User: The target is a YdjC-like protein from Holdemania: MTRMKRCLVKADDYGFTEAISLGILKAYREGIVRSTGVMVNMPAAPAALGWLREAEGLCLGLHINIVVGKPAADPALIPNLIDEQGVFHSSKKYRAELAAGRDPIPDLDQAVAEVEAQIRRFIALTGRRPEYLEGHAVRSPHLLEAMALLAKRYDLPHLSYLENCDHRLTERPQRAASIYPFYDQGVEPAAYFTEDLGGIAELPLSLVTLHPGYLDREIYRMSSFTDVRIKDLEAATAPEVKAWFAKKDIALISFRDITQY

The starting nanobody, numbered sequentially like the target: EVQLLESGGGEVQPGGSLRLSCAASGFRISRNDMHWYRQAPGKQREWVSTILARGNTEYAESVKGRFTISRDNAKNTLYLQMSSLRAEDTAVYYCARSFPDMMDPDVWGQGTLVTVKP

The two are predicted to dock like this:
Amino acid sequence: MTRMKRCLVKADDYGFTEAISLGILKAYREGIVRSTGVMVNMPAAPAALGWLREAEGLCLGLHINIVVGKPAADPALIPNLIDEQGVFHSSKKYRAELAAGRDPIPDLDQAVAEVEAQIRRFIALTGRRPEYLEGHAVRSPHLLEAMALLAKRYDLPHLSYLENCDHRLTERPQRAASIYPFYDQGVEPAAYFTEDLGGIAELPLSLVTLHPGYLDREIYRMSSFTDVRIKDLEAATAPEVKAWFAKKDIALISFRDITQY
Amino acid sequence: EVQLLESGGGEVQPGGSLRLSCAASGFRISRNDMHWYRQAPGKQREWVSTILARGNTEYAESVKGRFTISRDNAKNTLYLQMSSLRAEDTAVYYCARSFPDMMDPDVWGQGTLVTVKP
Repeated sequence: MTRMKRCLVKADDYGFTEAISLGILKAYREGIVRSTGVMVNMPAAPAALGWLREAEGLCLGLHINIVVGKPAADPALIPNLIDEQGVFHSSKKYRAELAAGRDPIPDLDQAVAEVEAQIRRFIALTGRRPEYLEGHAVRSPHLLEAMALLAKRYDLPHLSYLENCDHRLTERPQRAASIYPFYDQGVEPAAYFTEDLGGIAELPLSLVTLHPGYLDREIYRMSSFTDVRIKDLEAATAPEVKAWFAKKDIALISFRDITQY
Repeated sequence: EVQLLESGGGEVQPGGSLRLSCAASGFRISRNDMHWYRQAPGKQREWVSTILARGNTEYAESVKGRFTISRDNAKNTLYLQMSSLRAEDTAVYYCARSFPDMMDPDVWGQGTLVTVKP
């Protein structure tokens, strides 16, 4: 008897801008997205989180962001994380530190302060705890340690990009091949799924990470990831993609389904 | 197959110029953040310059005003124009790619040596 296969489709960057967030909502309501990571420090996050009152089936993680916008913590507690304008350091500084083999976040206590402040802000904005923690964009040993400490303290799953299936997950998903190289080859967005270019059908429990979104002017100022988001939105909402999952008997699930409560 | 191949290195006198090229295959440079790094003998690797997928450029302070990153999307080729070269610019120069907004490169070239004579 063959077990039904399962796929976790995660949309990153909820709250980054209003347009990005509306695209993720569409990908949940009309498409295959079942989990999203929220960037609570962004100005759009309060309004975008308000829209989730009607999306209770969407699994909400905290997407820890220390690379764009203002910190959640008191600036006096995190002087090494911010510039003279009180915003997080630019990607330029992080690239320089990483290239030199240094941790771009030099102080564990400051990482802990900011991560905890983002957890508290998530709770303040939503009235509930994040369902998982994950990092955005930066490989930092201190950031990973801070997230691990706080995941344990708050009793939350921790999803690092370093294959760390932490204490609350009952099983470890395997990453499907990324959709993005196929876009570079001219593959139509829906075809990634319908031709199973990610190898999803070969995995008992797969993870697909997408970045669906509508676009606004703000995202062009804050991210290099722009028009690819509308391709991800097309792929995530295409009727033939949902039909493909049904035809292959692959259940679309969220991190709720693999979390021990 | 994703590959990056640098060329254009060589010996140059102080104050001279060189143009480095990086031919990319297996992906589109226009859809990625593209970088130059360098490593001098016995020293740690140093970030030099980035051109973001959307076209904005960034430079390390040590090279600002002397180096220019650019790309030719039709040829899928990244460039580093180096001028006013100094002895401390002697290094192996690496082309690198990262996924947009990711800080760590995931694809690296093999490097091309630039030697600025004393």

Model: All structures and binding outcomes here are computed, not measured.

User: What does R31K+R54L do to the binder?

Model: In CDR1, R31 sits near the target's like-charged K231; in CDR2, R54 hydrogen-bonds to the backbone of target Y220 and S223. The design scores far below the start, which remains the running best. No reliable binding pose emerges, and neither edit can be blamed alone.

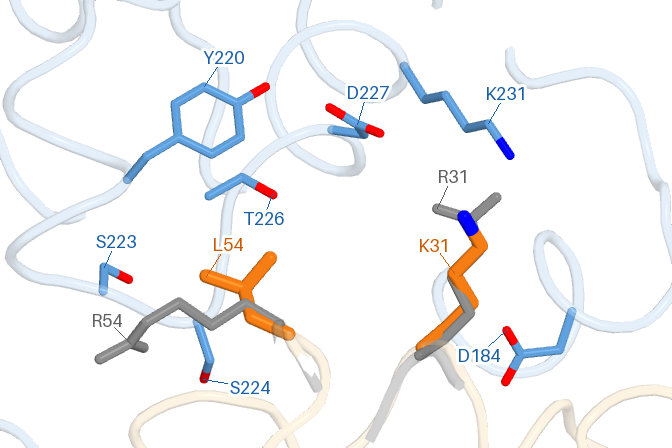
R31K+R54L near target D184, Y220, S223 and K231, with old side chains gray, new ones orange and target residues blue. Only one of the repeated predictions is pictured each time, with dashes for its possible hydrogen bonds; only those that persist from model to model count as bonds in the text.

User: And R54N alone?

Model: Besides those backbone bonds, R54 rests against target Y220. This design outperforms the start in silico and becomes the running best. N54 lies against target S224, to which binder D101 gains hydrogen bonds. A shorter polar residue may let CDR3 settle onto this target loop.

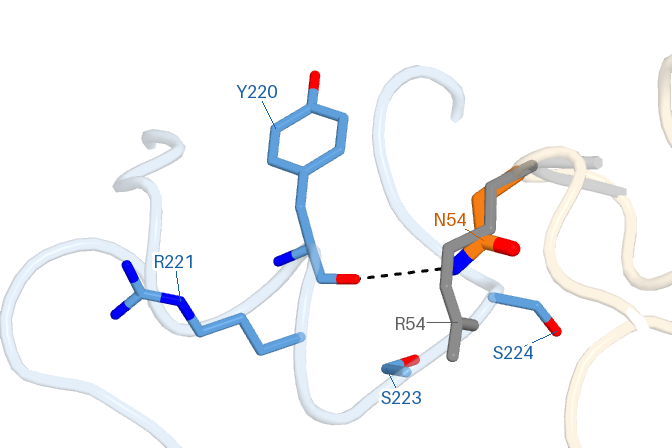
R54N beside target Y220, S223 and S224.

User: What about adding N56R?

Model: N56, in CDR2, has no consistent target partner. The edit is expected to enhance affinity and is kept. R56 hydrogen-bonds to the backbone of target Y220 and R221, so its reach may help in this setting.

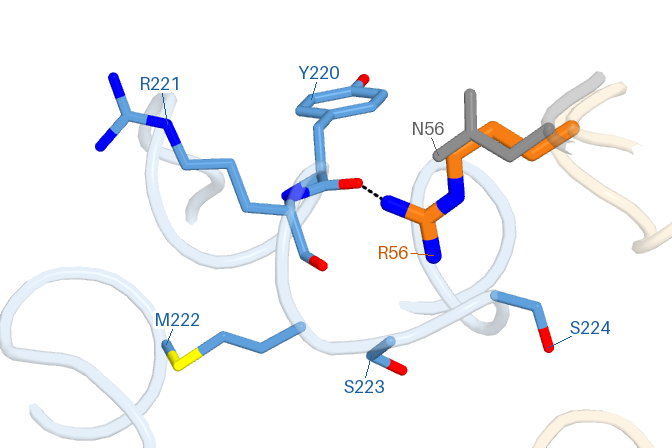
N56R beside target Y220 and R221.

User: How does R31N+Y59V fare?

Model: R31 now forms a salt bridge with target D184 and bonds to the Y183 backbone, still near K231. Y59, in CDR2, grazes target K92. The pair scores above the running best, and both carry forward. N31 hydrogen-bonds to D184, and the V59 backbone to K92. Relief of charge repulsion may contribute, but neither edit is isolated.

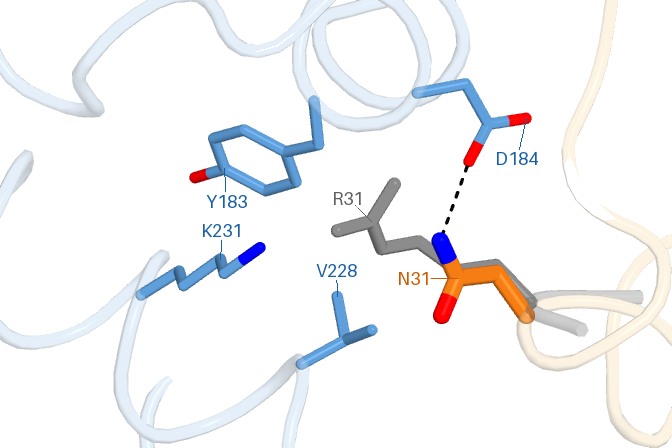
R31N near target Y183, D184 and K231.

User: What happens with N31I+P100N?

Model: N31 bonds to target D184, while P100 in CDR3 nestles against target S224 and F225. The design badly underperforms the running best in silico and has no dependable pose. Losing either a polar contact or proline's rigidity could be responsible.

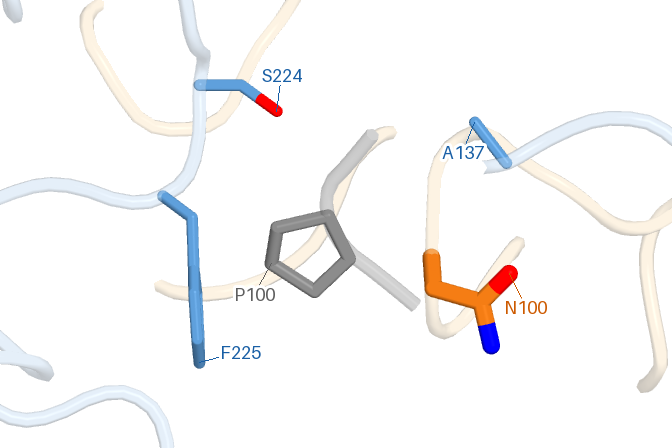
P100N, laid onto the earlier design's pose, near target A137, S224 and F225.

User: And H35Y?

Model: H35, in CDR1, leans against target R95. Tyrosine is expected to reduce affinity sharply relative to the running best. The binder can no longer be placed with confidence, perhaps because the larger ring lacks room.

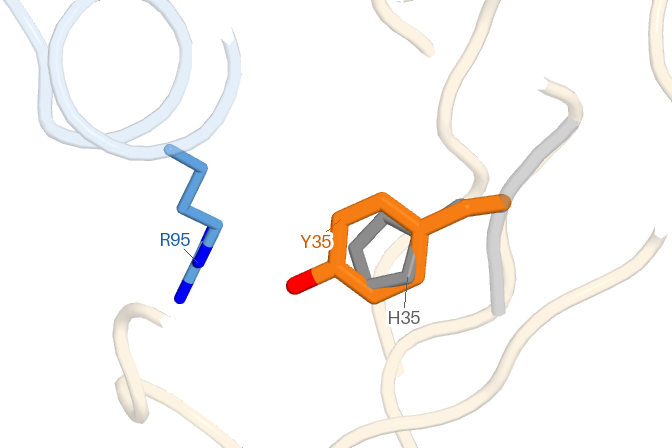
H35Y beside target R95.

User: What does F27R do?

Model: F27, also in CDR1, only brushes target D184. The design scores far below the running best. R27 contacts target P181, and binder V59 loses its bond to K92. These small changes hardly explain the drop; phenylalanine may support the shape of CDR1 itself.

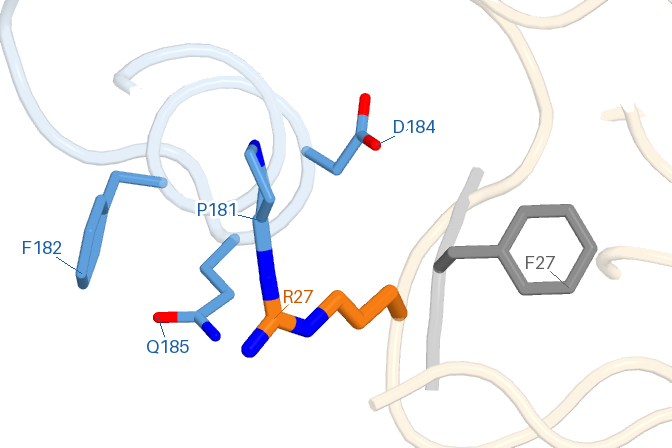
F27R near target P181 and D184.

User: How about T50D+F99K?

Model: T50 in CDR2 touches target R95, and F99 in CDR3 lies against target Y180 and F225. In silico, the pair underperforms the running best by a wide margin. Binder D50 and D101 gain salt bridges to target R95 and R229, respectively, but K99 finds no stable partner, and binder E58 loses its bonds to S91 and R95. Lost aromatic packing and competition for R95 are both plausible causes.

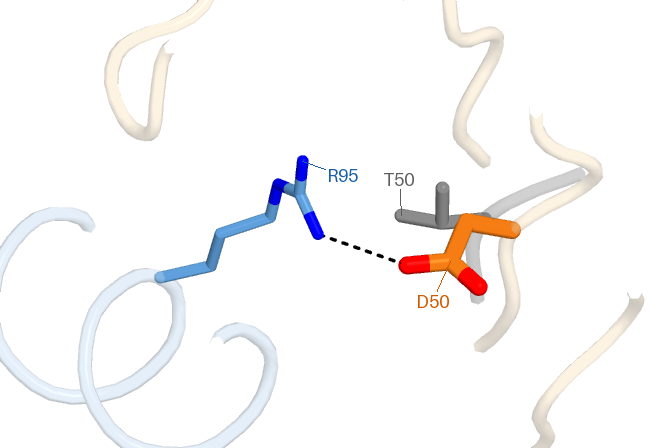
T50D beside target R95.

User: What about going back with R56N?

Model: R56 bonds to the backbone of target Y220 and R221 and rests against R221. The design scores about level with the running best, which keeps R56. N56 merely skims Y220. Arginine's bonds thus seem dispensable here, and the contacts do not explain why its earlier advantage fades.

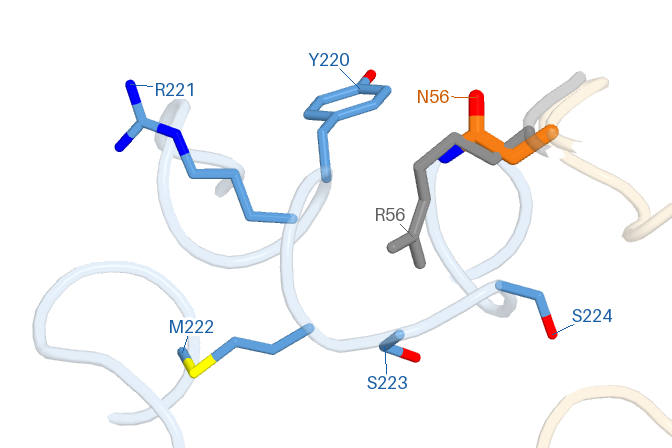
R56N near target Y220 and R221.

User: And D101T?

Model: D101, in CDR3, hydrogen-bonds to target S223 and S224. Threonine scores far below the running best. T101 touches target H211 and F225 instead, and binder M103 loses contact with R95 and L98. The branched, neutral side chain probably cannot reproduce the carboxylate's bonds to the serines.

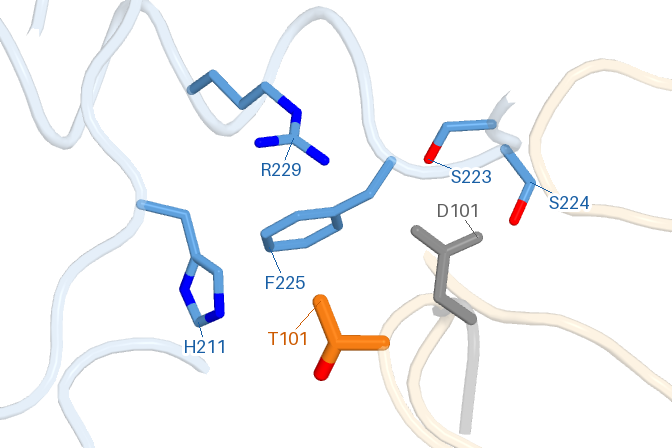
D101T among target H211, S223, S224 and F225.

User: What does H35D do?

Model: This replaces the histidine lying against target R95. The design heavily underperforms the running best in silico, with no trustworthy pose despite offering R95 an opposite charge. Together with H35Y, this suggests that histidine's size and shape matter more than charge pairing.

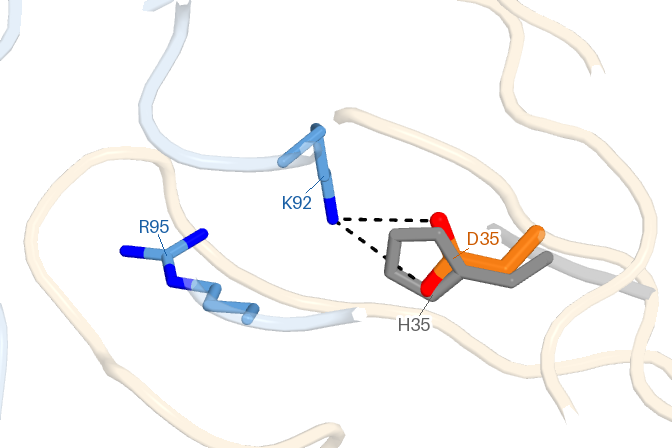
H35D near target K92 and R95.

User: How does V59W fare?

Model: V59 bonds to target K92 through its backbone. Predicted affinity is essentially unchanged, and the running best retains valine. W59 makes only glancing contact with K92. The side chain probably contributes little to the interface, which would explain the tolerance for bulk.

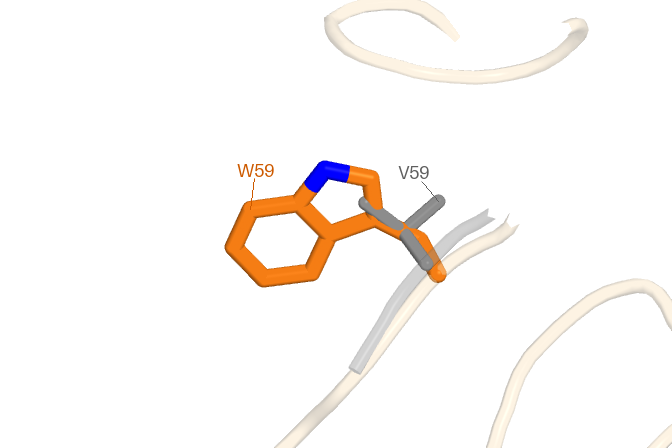
V59W, with no target residue close enough to draw.

User: And R56Q?

Model: This replaces the arginine bonded to the backbone of target Y220 and R221. The design scores below the running best. Q56 scarcely reaches Y220. Asparagine loses the same bonds without a penalty, so their loss alone does not explain the result.

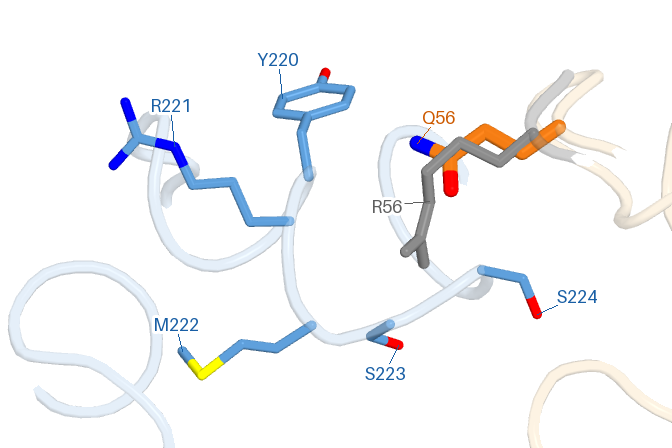
R56Q near target Y220 and R221.

User: What about D104Y?

Model: D104, in CDR3, forms a salt bridge with target R139. The edit is expected to reduce affinity greatly, so the running best stands. Y104 rests against R139 without pairing charges, and binder M103 loses contact with target R95 and L98. The salt bridge may help hold CDR3 in place.

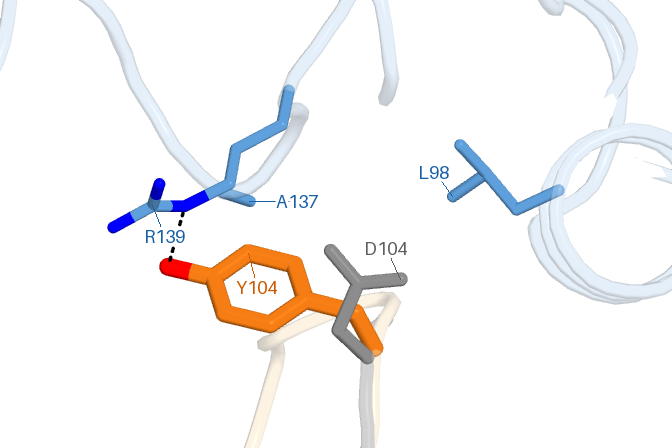
D104Y near target L98, A137 and R139.

User: Which design is best overall, and what does this target want?

Model: The best scores far above the start and carries R31N+R54N+N56R+Y59V: EVQLLESGGGEVQPGGSLRLSCAASGFRISNNDMHWYRQAPGKQREWVSTILANGRTEVAESVKGRFTISRDNAKNTLYLQMSSLRAEDTAVYYCARSFPDMMDPDVWGQGTLVTVKP

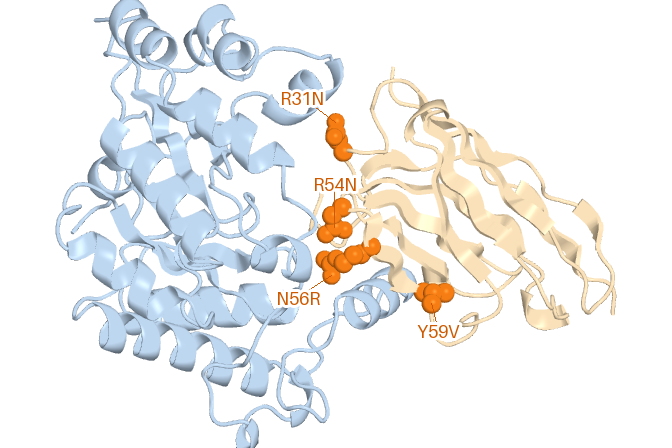
The final complex, with the target pale blue, the binder pale orange and side chains that differ from the start as orange spheres.

The predictions favor a CDR3 that combines acidic and hydrophobic side chains. Binder D101 bonds to target S223 and S224, and D104 pairs with target R139; the neutral replacement tried at each is very costly. Binder F99 and P100 cover target F225, while M103 spans target S91, Y94, R95, L98 and V138, though no single edit tests these positions.

Elsewhere on the binder, they favor histidine at 35 against target R95, phenylalanine at 27, and small, polar asparagine at 54, which in the final design bonds to the backbone of target Y220 and S223. Neutral, polar N31 appears to suit the mixed charges of target D184 and K231. Position 56 accepts arginine or asparagine in the final background, with glutamine less favored, and 59 tolerates valine or tryptophan.

The predictions argue against tyrosine or aspartate at 35, arginine at 27, and giving up either of those CDR3 aspartates. They also caution against counting on added salt bridges to compensate for lost packing and hydrogen bonds.